Design review of a minibinder against the Treponema primitia aspartyl protease

The binder covers a surface of the Treponema primitia aspartyl protease made of several strands and their adjoining loops. A tryptophan and nearby aliphatic side chains form a hydrophobic patch, bordered by acidic residues and a glycine-rich loop. The starting design lays its second and third helices across this surface.

Target sequence: MVGTVYELITLKNLGDITRCGDGLIKETEIRQMTVRCVVDTGAGTLVISEAVQKELGLRTEHLHESTLANGENVVCKIAETVRVYWKDRYMTCDPWVLPGASEVLLGAIPLENMDLMVDPKRLQLVGVHGDQPLGMIY

Starting binder: SDEYESMSQEELLEEARRRAREAEEEARRGPGSEEARRAHLSFARFLMKAIEKLSKDPNADPEISRELARNAINALQYLQRNPNPKSISSQ

Structure prediction before any mutation:
């Protein structure tokens, strides 16, 4: 049985990064946080809670609504763009906000975009390129 | 309905797994079909309510909550990737 993979990631409000680059705010004013996430390759995206959304000052970018012919619907909140850092790698995404979630989930698309894979023996992320991939050691 | 309000976290997990199997079966039978979309939408609605319920439970098992959250995101992403073109073209 493979254990849970936890990693530290830093999330920065991308809008604040832009404002800083334009001289409107100082680098120390960029809203950001470092969190322990669960690496969950079964999830496709970055998932955050409403608490994380609030701390980063992310507005709801839009509501994704899916509707059936009979009028039933479901709505999902998607927040403004974050820059996600794992060590010296980064990517950007619009995180999905799941009310009541207690953990940040780092899903498959962020891993792919940062060129990362799970090392199941060490329960950690490793780079697919630029480091020796563990699969090539076989 | 609101029957999930009386369910234990183990019962919520069992129901989630049953619905996940149903949604997967419908997607296999008709990828992108209205039946598959209906199964995923019903599943997503159930999961979002179950997740909110467990968020207020100090005894909630993080592994159960995580499985519900993963399933919710996957169901929502299925719906995003498989929109109902008939709702756009039906005037």
């Amino acid at each position: 049985m493979v254990g849970t993979v936890y990693e530290l990631i830093t999330l920065k409000n991308l809008g604040d990064i832009t404002r800083c680059g334009d001289g409107l705010i100082k680098e120390t004013e960029i809203r950001q946080m470092t969190v322990r996430c669960v690496v969950d390759t079964g999830a496709g995206t970055l998932v955050i809670s409403e608490a994380v959304q609030k701390e980063l000052g992310l507005r709801t970018e839009h509501l994704h609504e899916s509707t059936l012919a009979n009028g039933e619907n479901v709505v999902c909140k998607i927040a403004e763009t974050v820059r996600v850092y794992w060590k010296d790698r980064y990517m950007t995404c619009d995180p999905w906000v799941l009310p009541g979630a207690s953990e940040v989930l780092l899903g498959a698309i962020p891993l792919e975009n940062m060129d990362l894979m799970v090392d199941p023996k060490r329960l950690q992320l490793v780079g697919v390129h630029g480091d020796q991939p563990l699969g090539m050691i076989y | 309905s609101d029957e999930y309000e009386s369910m234990s976290q183990e019962e919520l997990l069992e129901e989630a797994r049953r619905r996940a199997r149903e949604a997967e079966e419908e997607a296999r039978r008709g990828p992108g079909s209205e039946e598959a979309r209906r199964a995923h939408l019903s599943f997503a609605r159930f999961l979002m309510k179950a997740i909110e319920k467990l968020s207020k439970d100090p005894n909630a098992d993080p592994e159960i909550s995580r499985e519900l959250a993963r399933n919710a995101i996957n169901a929502l992403q299925y719906l995003q990737r498989n929109p109902n073109p008939k709702s756009i073209s039906s005037q």

All structures and binding outcomes here are computed, not measured. Substitutions are always in the binder, and each variant is built on the working design, the best one so far.

N74R/A75T/Q77R/Q80Y alters helix 3, where N74 hydrogen-bonds to the backbone of target G42, both glutamines touch target W96, and A75 is unengaged. Against the starting design, it is predicted to be a poorer binder. R77 bonds to the target A43 backbone and Y80 reaches target I78, but losing the G42 bond may outweigh these gains.

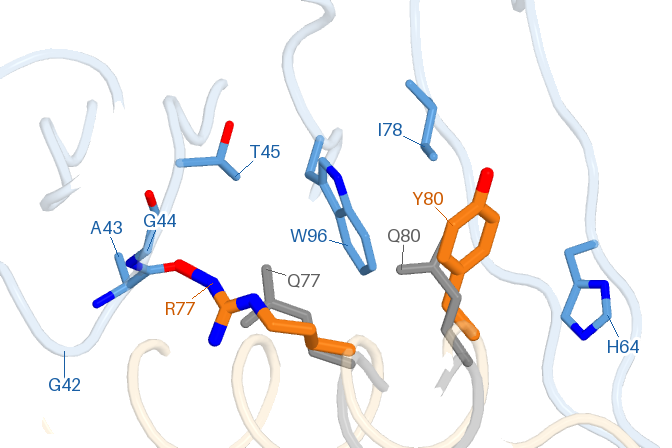
Q77R and Q80Y near target A43, H64, I78 and W96, with old side chains gray, new ones orange and target residues blue. Here and below, any dashes link polar atoms that lie close in one sampled model; the text follows the consensus of the predictions, so the two can differ.

L41W/N74V/L76D/Q77E changes L41, which lies along target S66, L68 and V74, the backbone-bonding N74, and two residues against target W96. Its affinity is estimated to be far lower. No reliable pose emerges, plausibly because two carboxylates would have to shed water beside the hydrophobic patch.

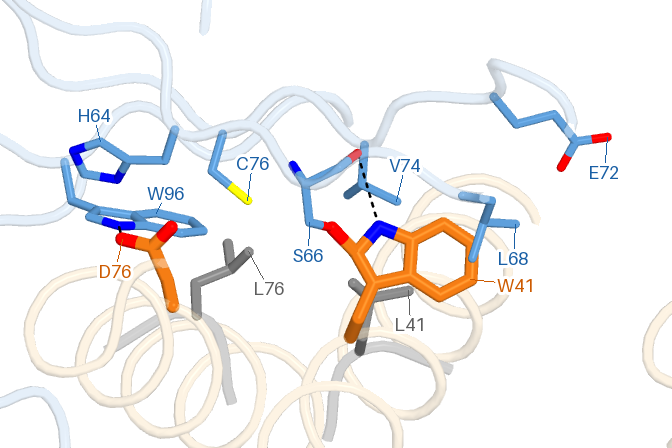
L41W and L76D near target L68, V74, C76 and W96.

In R38Y/R45V/E52K/A69L, R38 starts on target L68, R45 forms a salt bridge with target E72, and the other two contribute little contact. This set tends to worsen modelled binding. L69 gains hydrophobic contacts, but binder L41 loses target E72, N73 and V74, suggesting that helix 2 sits less well.

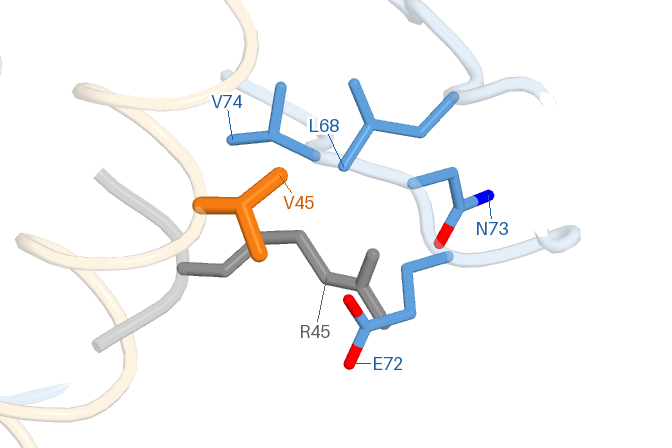
R45V near target L68, E72 and V74.

E52L/R70E/L76K replaces the unengaged E52, the R70 that pairs with target D40, and the L76 resting on target V74, C76 and W96. Following these substitutions, predicted binding is greatly reduced. The pose is uncertain, but glutamate would probably repel target D40, and lysine brings charge to a nonpolar surface.

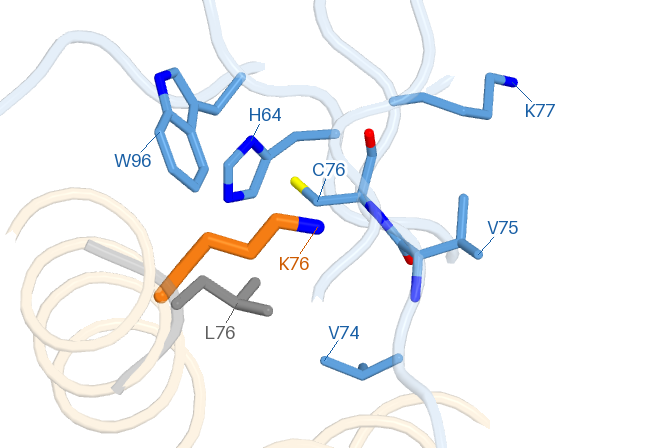
L76K, laid onto the earlier design's pose, near target V74, C76 and W96.

R66K/Q77M/L79F/Q80L changes the partner of target E103, along with residues touching target W96, S66 and H64. In sum, the prediction is a large setback. The binder cannot be placed with confidence, so contacts do not explain the loss.

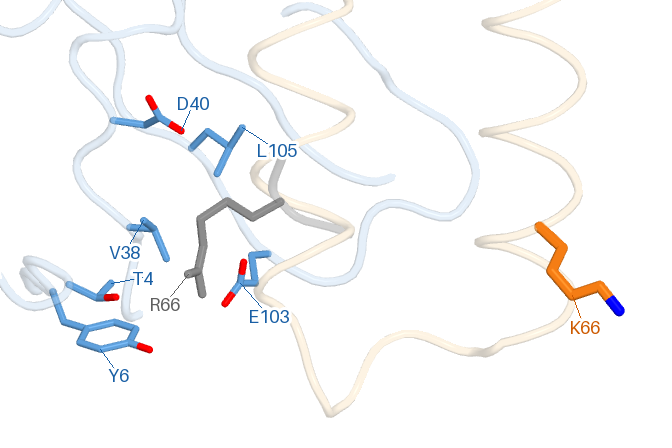
R66K near target V38, D40 and E103.

R37Q/R38M/I51M replaces two arginines near target L68 and an isoleucine on target L98 and G100. Against the working design, it is predicted to bind far more poorly. M51 loses target G100, and binder L41 and R70 also lose packing. The branched isoleucine may seat the helix better than flexible methionine.

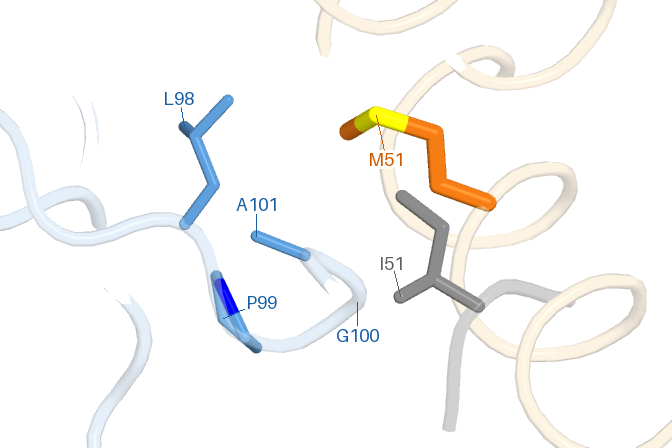
I51M near target L98, P99 and G100.

I51V/E52W/E63S/Q77G shortens that isoleucine, enlarges the unengaged E52, and trims E63, which grazes target T4, and Q77, on target W96. Estimated affinity falls far below the working design's. There is no dependable pose; lost packing and a helix-weakening glycine are possible causes.

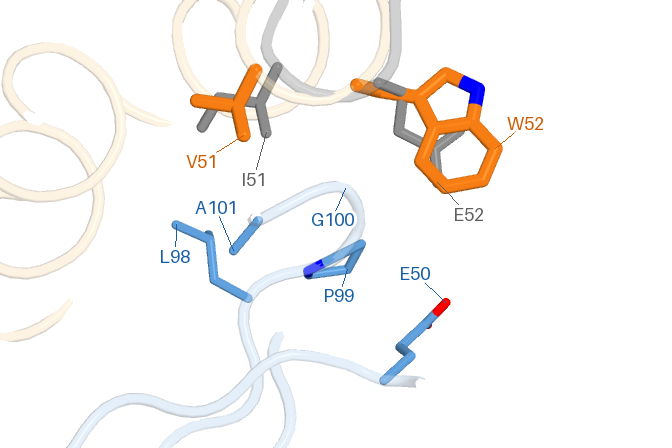
I51V and E52W near target E50, L98 and G100.

Consider R45Y/Q77M/I88R, where R45 pairs with target E72, Q77 touches only target W96, and I88 has no lasting contact. It tends to improve modelled binding and replaces the start as the working design. Y45 trades the salt bridge for packing across target L68, E72 and V74. M77 spans target G44, T45 and W96, binder N74 adds a bond to the target G44 backbone, and R88 stays free. Broader packing by both helices probably helps, though no substitution is isolated.

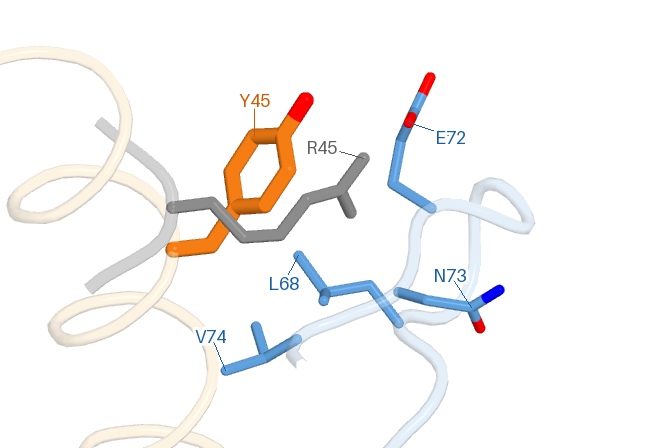
R45Y near target L68, E72 and V74.

S42I/A69L/M77V/Q80L changes two marginal contacts, S42 and A69, and two residues on target W96. With these substitutions, predicted binding is sharply reduced. V77 no longer reaches target G44 or T45, and L69 meets target L98 as binder A72 loses it. Valine is probably too short here, and it is a poor helix former.

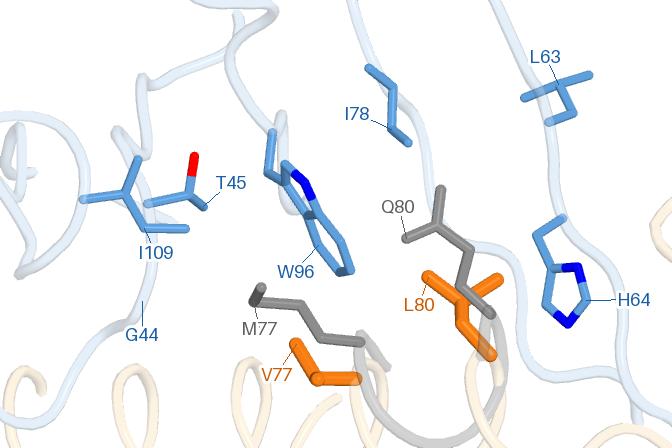
Q80L and M77V near target G44, T45, H64 and W96.

M48I/S55G/A60V/L76F involves the loosely engaged M48, S55 on target G100, the free A60, and L76 on target C76 and W96. The computed result is a setback. F76 touches more of the target, including H64 and V75, while G55 nearly loses G100. Extra contact need not mean a better fit, and glycine may loosen helix 2.

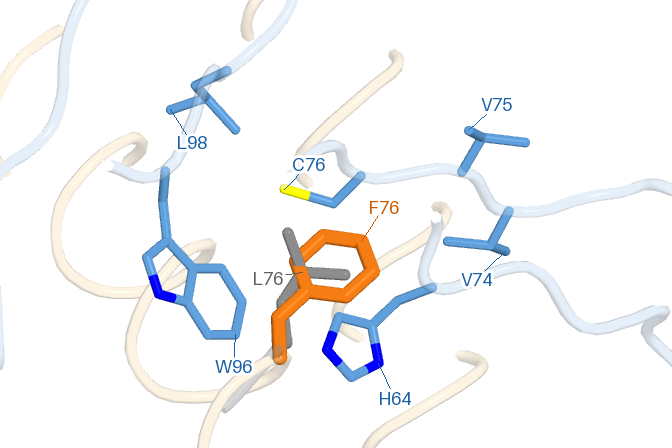
L76F near target H64, V74, C76 and W96.

L41I/R70M/A72M/Q80L replaces residues lying on target L68, D40, L98 and W96, respectively. It is predicted to leave a much poorer binder than the working design. No trustworthy pose results, but methionine cannot form R70's salt bridge, a likely cost.

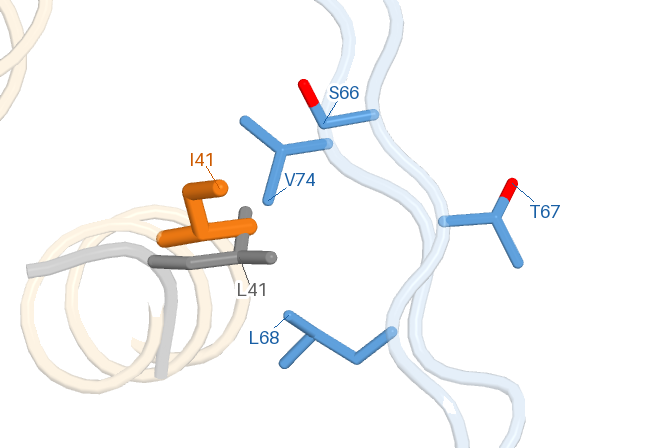
L41I near target S66, L68 and V74.

L41V/Y45R/S55D changes two residues on target L68 and V74 and one on target G100. Its affinity is estimated to be close to that of the working design, which is kept. V41 loses target S66, while R45 bonds to the target N73 backbone and D55 stays on G100. Gains and losses appear to balance along helix 2.

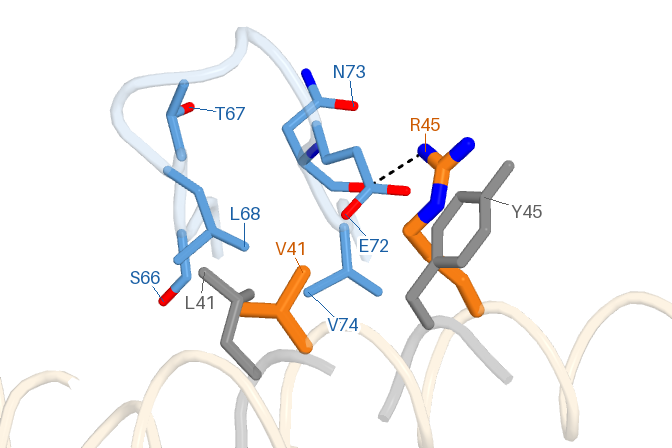
L41V and Y45R near target L68, E72, N73 and V74.

Take R37K/Y45H/L76D, where R37 grazes target S66, Y45 covers target L68, E72 and V74, and L76 meets target C76 and W96. It tends to worsen modelled binding greatly. H45 hydrogen-bonds to target E72, but D76 remains against the hydrophobic patch and other helix 3 contacts slip. Burying a carboxylate is the likeliest penalty.

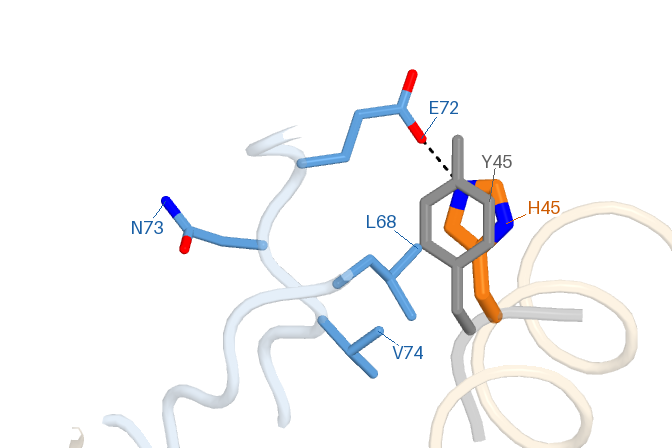
Y45H near target L68, E72 and V74.

L41I/R70I/A72V/I73M alters L41 on target L68, the partner of target D40, and two residues on target L98. Following this change, computed binding is much reduced. I70 touches target D40 without a salt bridge, M73 loses target L98, and I41 loses target V74. Both the missing charge and poorer packing may contribute.

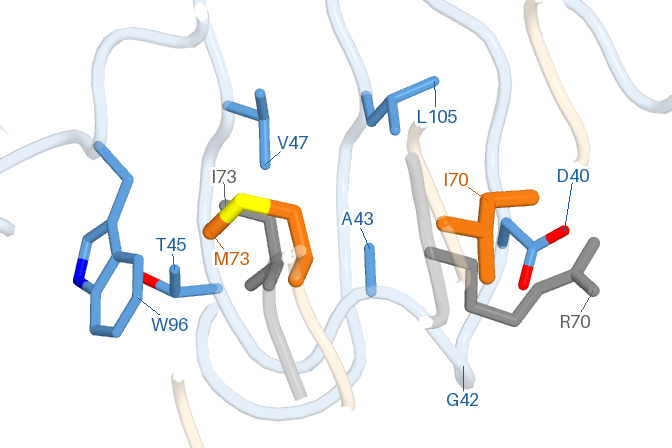
R70I and I73M near target D40, G42, V47 and W96.

M48Q/S55A/A60V/N74Q changes three peripheral residues and N74, which bonds to the backbone of target G42 and G44. Overall, it is a large predicted setback. Q48 gains a bond to the target V75 backbone, but Q74 loses its bonds and binder M77 leaves target G44 and T45. This loop seems to suit asparagine's shorter reach.

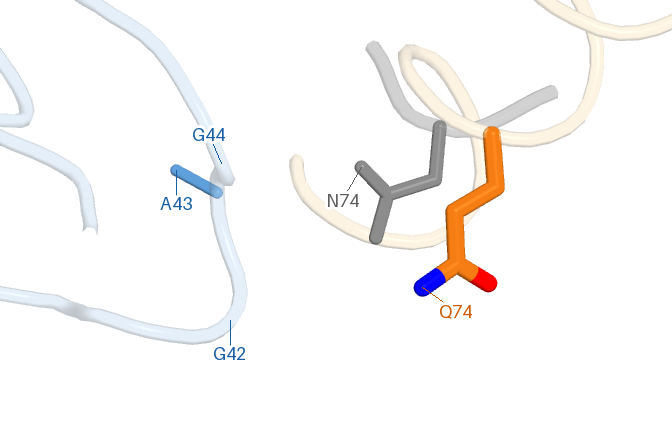
N74Q near target G42, A43 and G44.

R66I/L76R/M77Q replaces the salt-bridge partner of target E103 and two hydrophobic residues on target W96. Against the working design, it is predicted to bind more weakly. I66 loses the bridge and Q77 retains only W96, both plausible costs. R76 bonds to the target V75 backbone, and its long stem may partly stand in for leucine.

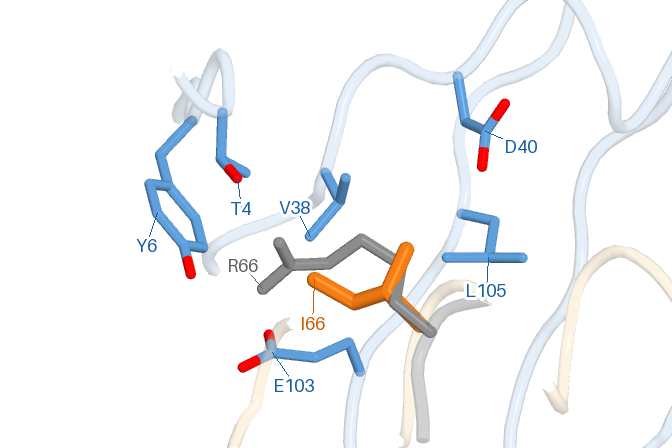
R66I near target V38, D40 and E103.

L41A/M48L/Q80Y/S87D changes L41 on target S66, L68 and V74, the marginal M48, Q80 on target W96, and the unengaged S87. Its affinity is estimated to be higher, and it becomes the working design. Y80 lies against target H64, C76, I78 and W96, and D87 hydrogen-bonds to target H64 and S66. Binder R88 and S90 now pair backbone to backbone with target E65 and L63, while A41 and L48 make little contact. The aromatic packing and newly paired tail probably explain the gain, though the substitutions cannot be credited separately.

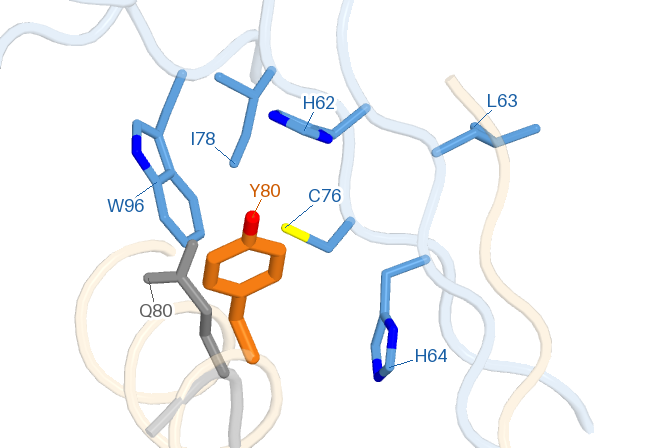
Q80Y near target H64, C76, I78 and W96.

Now consider A44F/Y45H/R70Y/Y80W, where A44 grazes target V74, Y45 bonds to target E72, R70 pairs with target D40, and Y80 sits by target H64. It tends to worsen modelled binding severely. No clear pose remains; crowding by larger rings and loss of the salt bridge are both plausible.

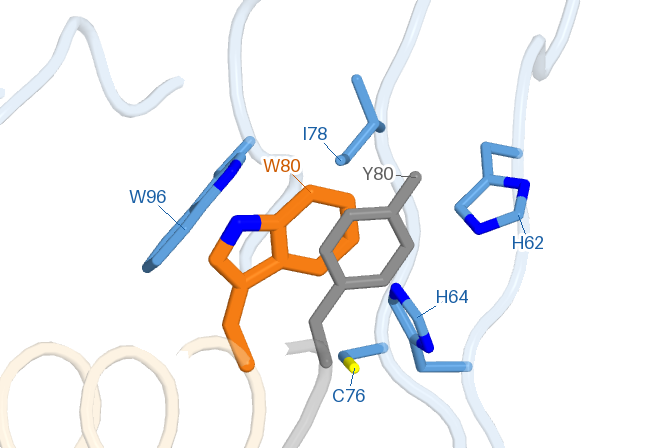
Y80W near target H64, I78 and W96.

E10R/E22L/S42R changes two helix 1 residues with no lasting target contact and S42, which brushes target L68. Afterward, predicted binding is essentially unaltered, and the working design stays. R42 still only brushes L68 and binder A41 loses it, apparently at little cost.

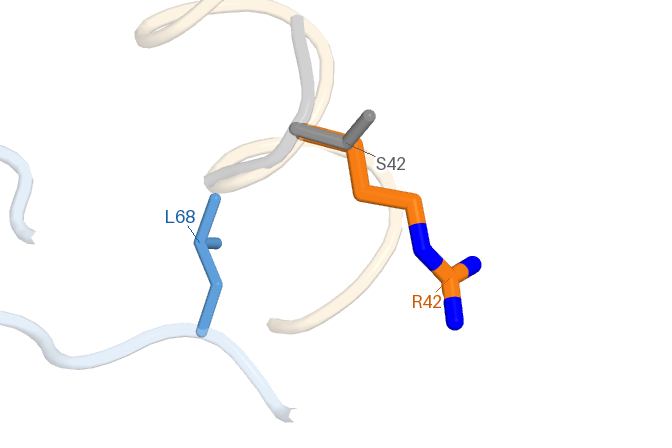
S42R near target L68.

The best design overall carries L41A/R45Y/M48L/Q77M/Q80Y/S87D/I88R. It is predicted to bind better than the start, and its interface is modelled with confidence.

Final binder: SDEYESMSQEELLEEARRRAREAEEEARRGPGSEEARRAHASFAYFLLKAIEKLSKDPNADPEISRELARNAINALMYLYRNPNPKDRSSQ

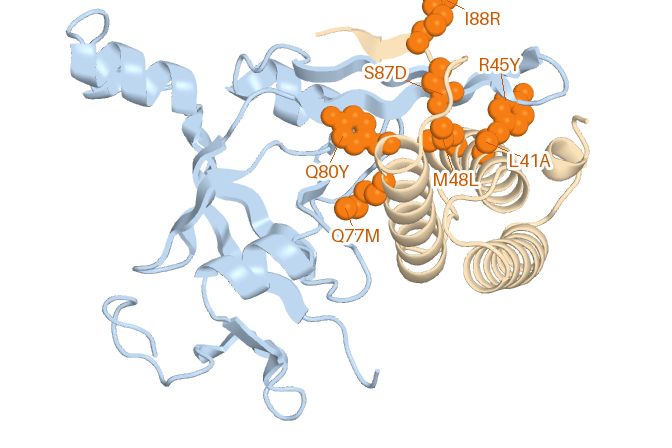
The final complex, with the target pale blue, the binder pale orange and side chains that differ from the start as orange spheres.

The predictions favor an interface carried by binder helix 3, although every variant combines substitutions, so single-position preferences are inferences. On its polar side, they favor arginines at 66 and 70 for target E103 and D40, and asparagine at 74 for the target G42 backbone. Over the hydrophobic patch around target W96, they favor aliphatic I73 and L76, a long nonpolar M77, and tyrosine at 80. Helix 2 contributes I51 against target L98 and G100, and appears more tolerant at 41 and 45, accepting smaller residues at the first and tyrosine or arginine at the second. In the tail, D87 and a short strand extend the interface along target L63 to S66.

The predictions argue against replacing binder R70, N74 or I51, putting charge at 76, shortening 77 to valine or glycine, and placing leucine at 69 or leucine or tryptophan at 80. Every variant containing one of these changes is predicted to bind more weakly.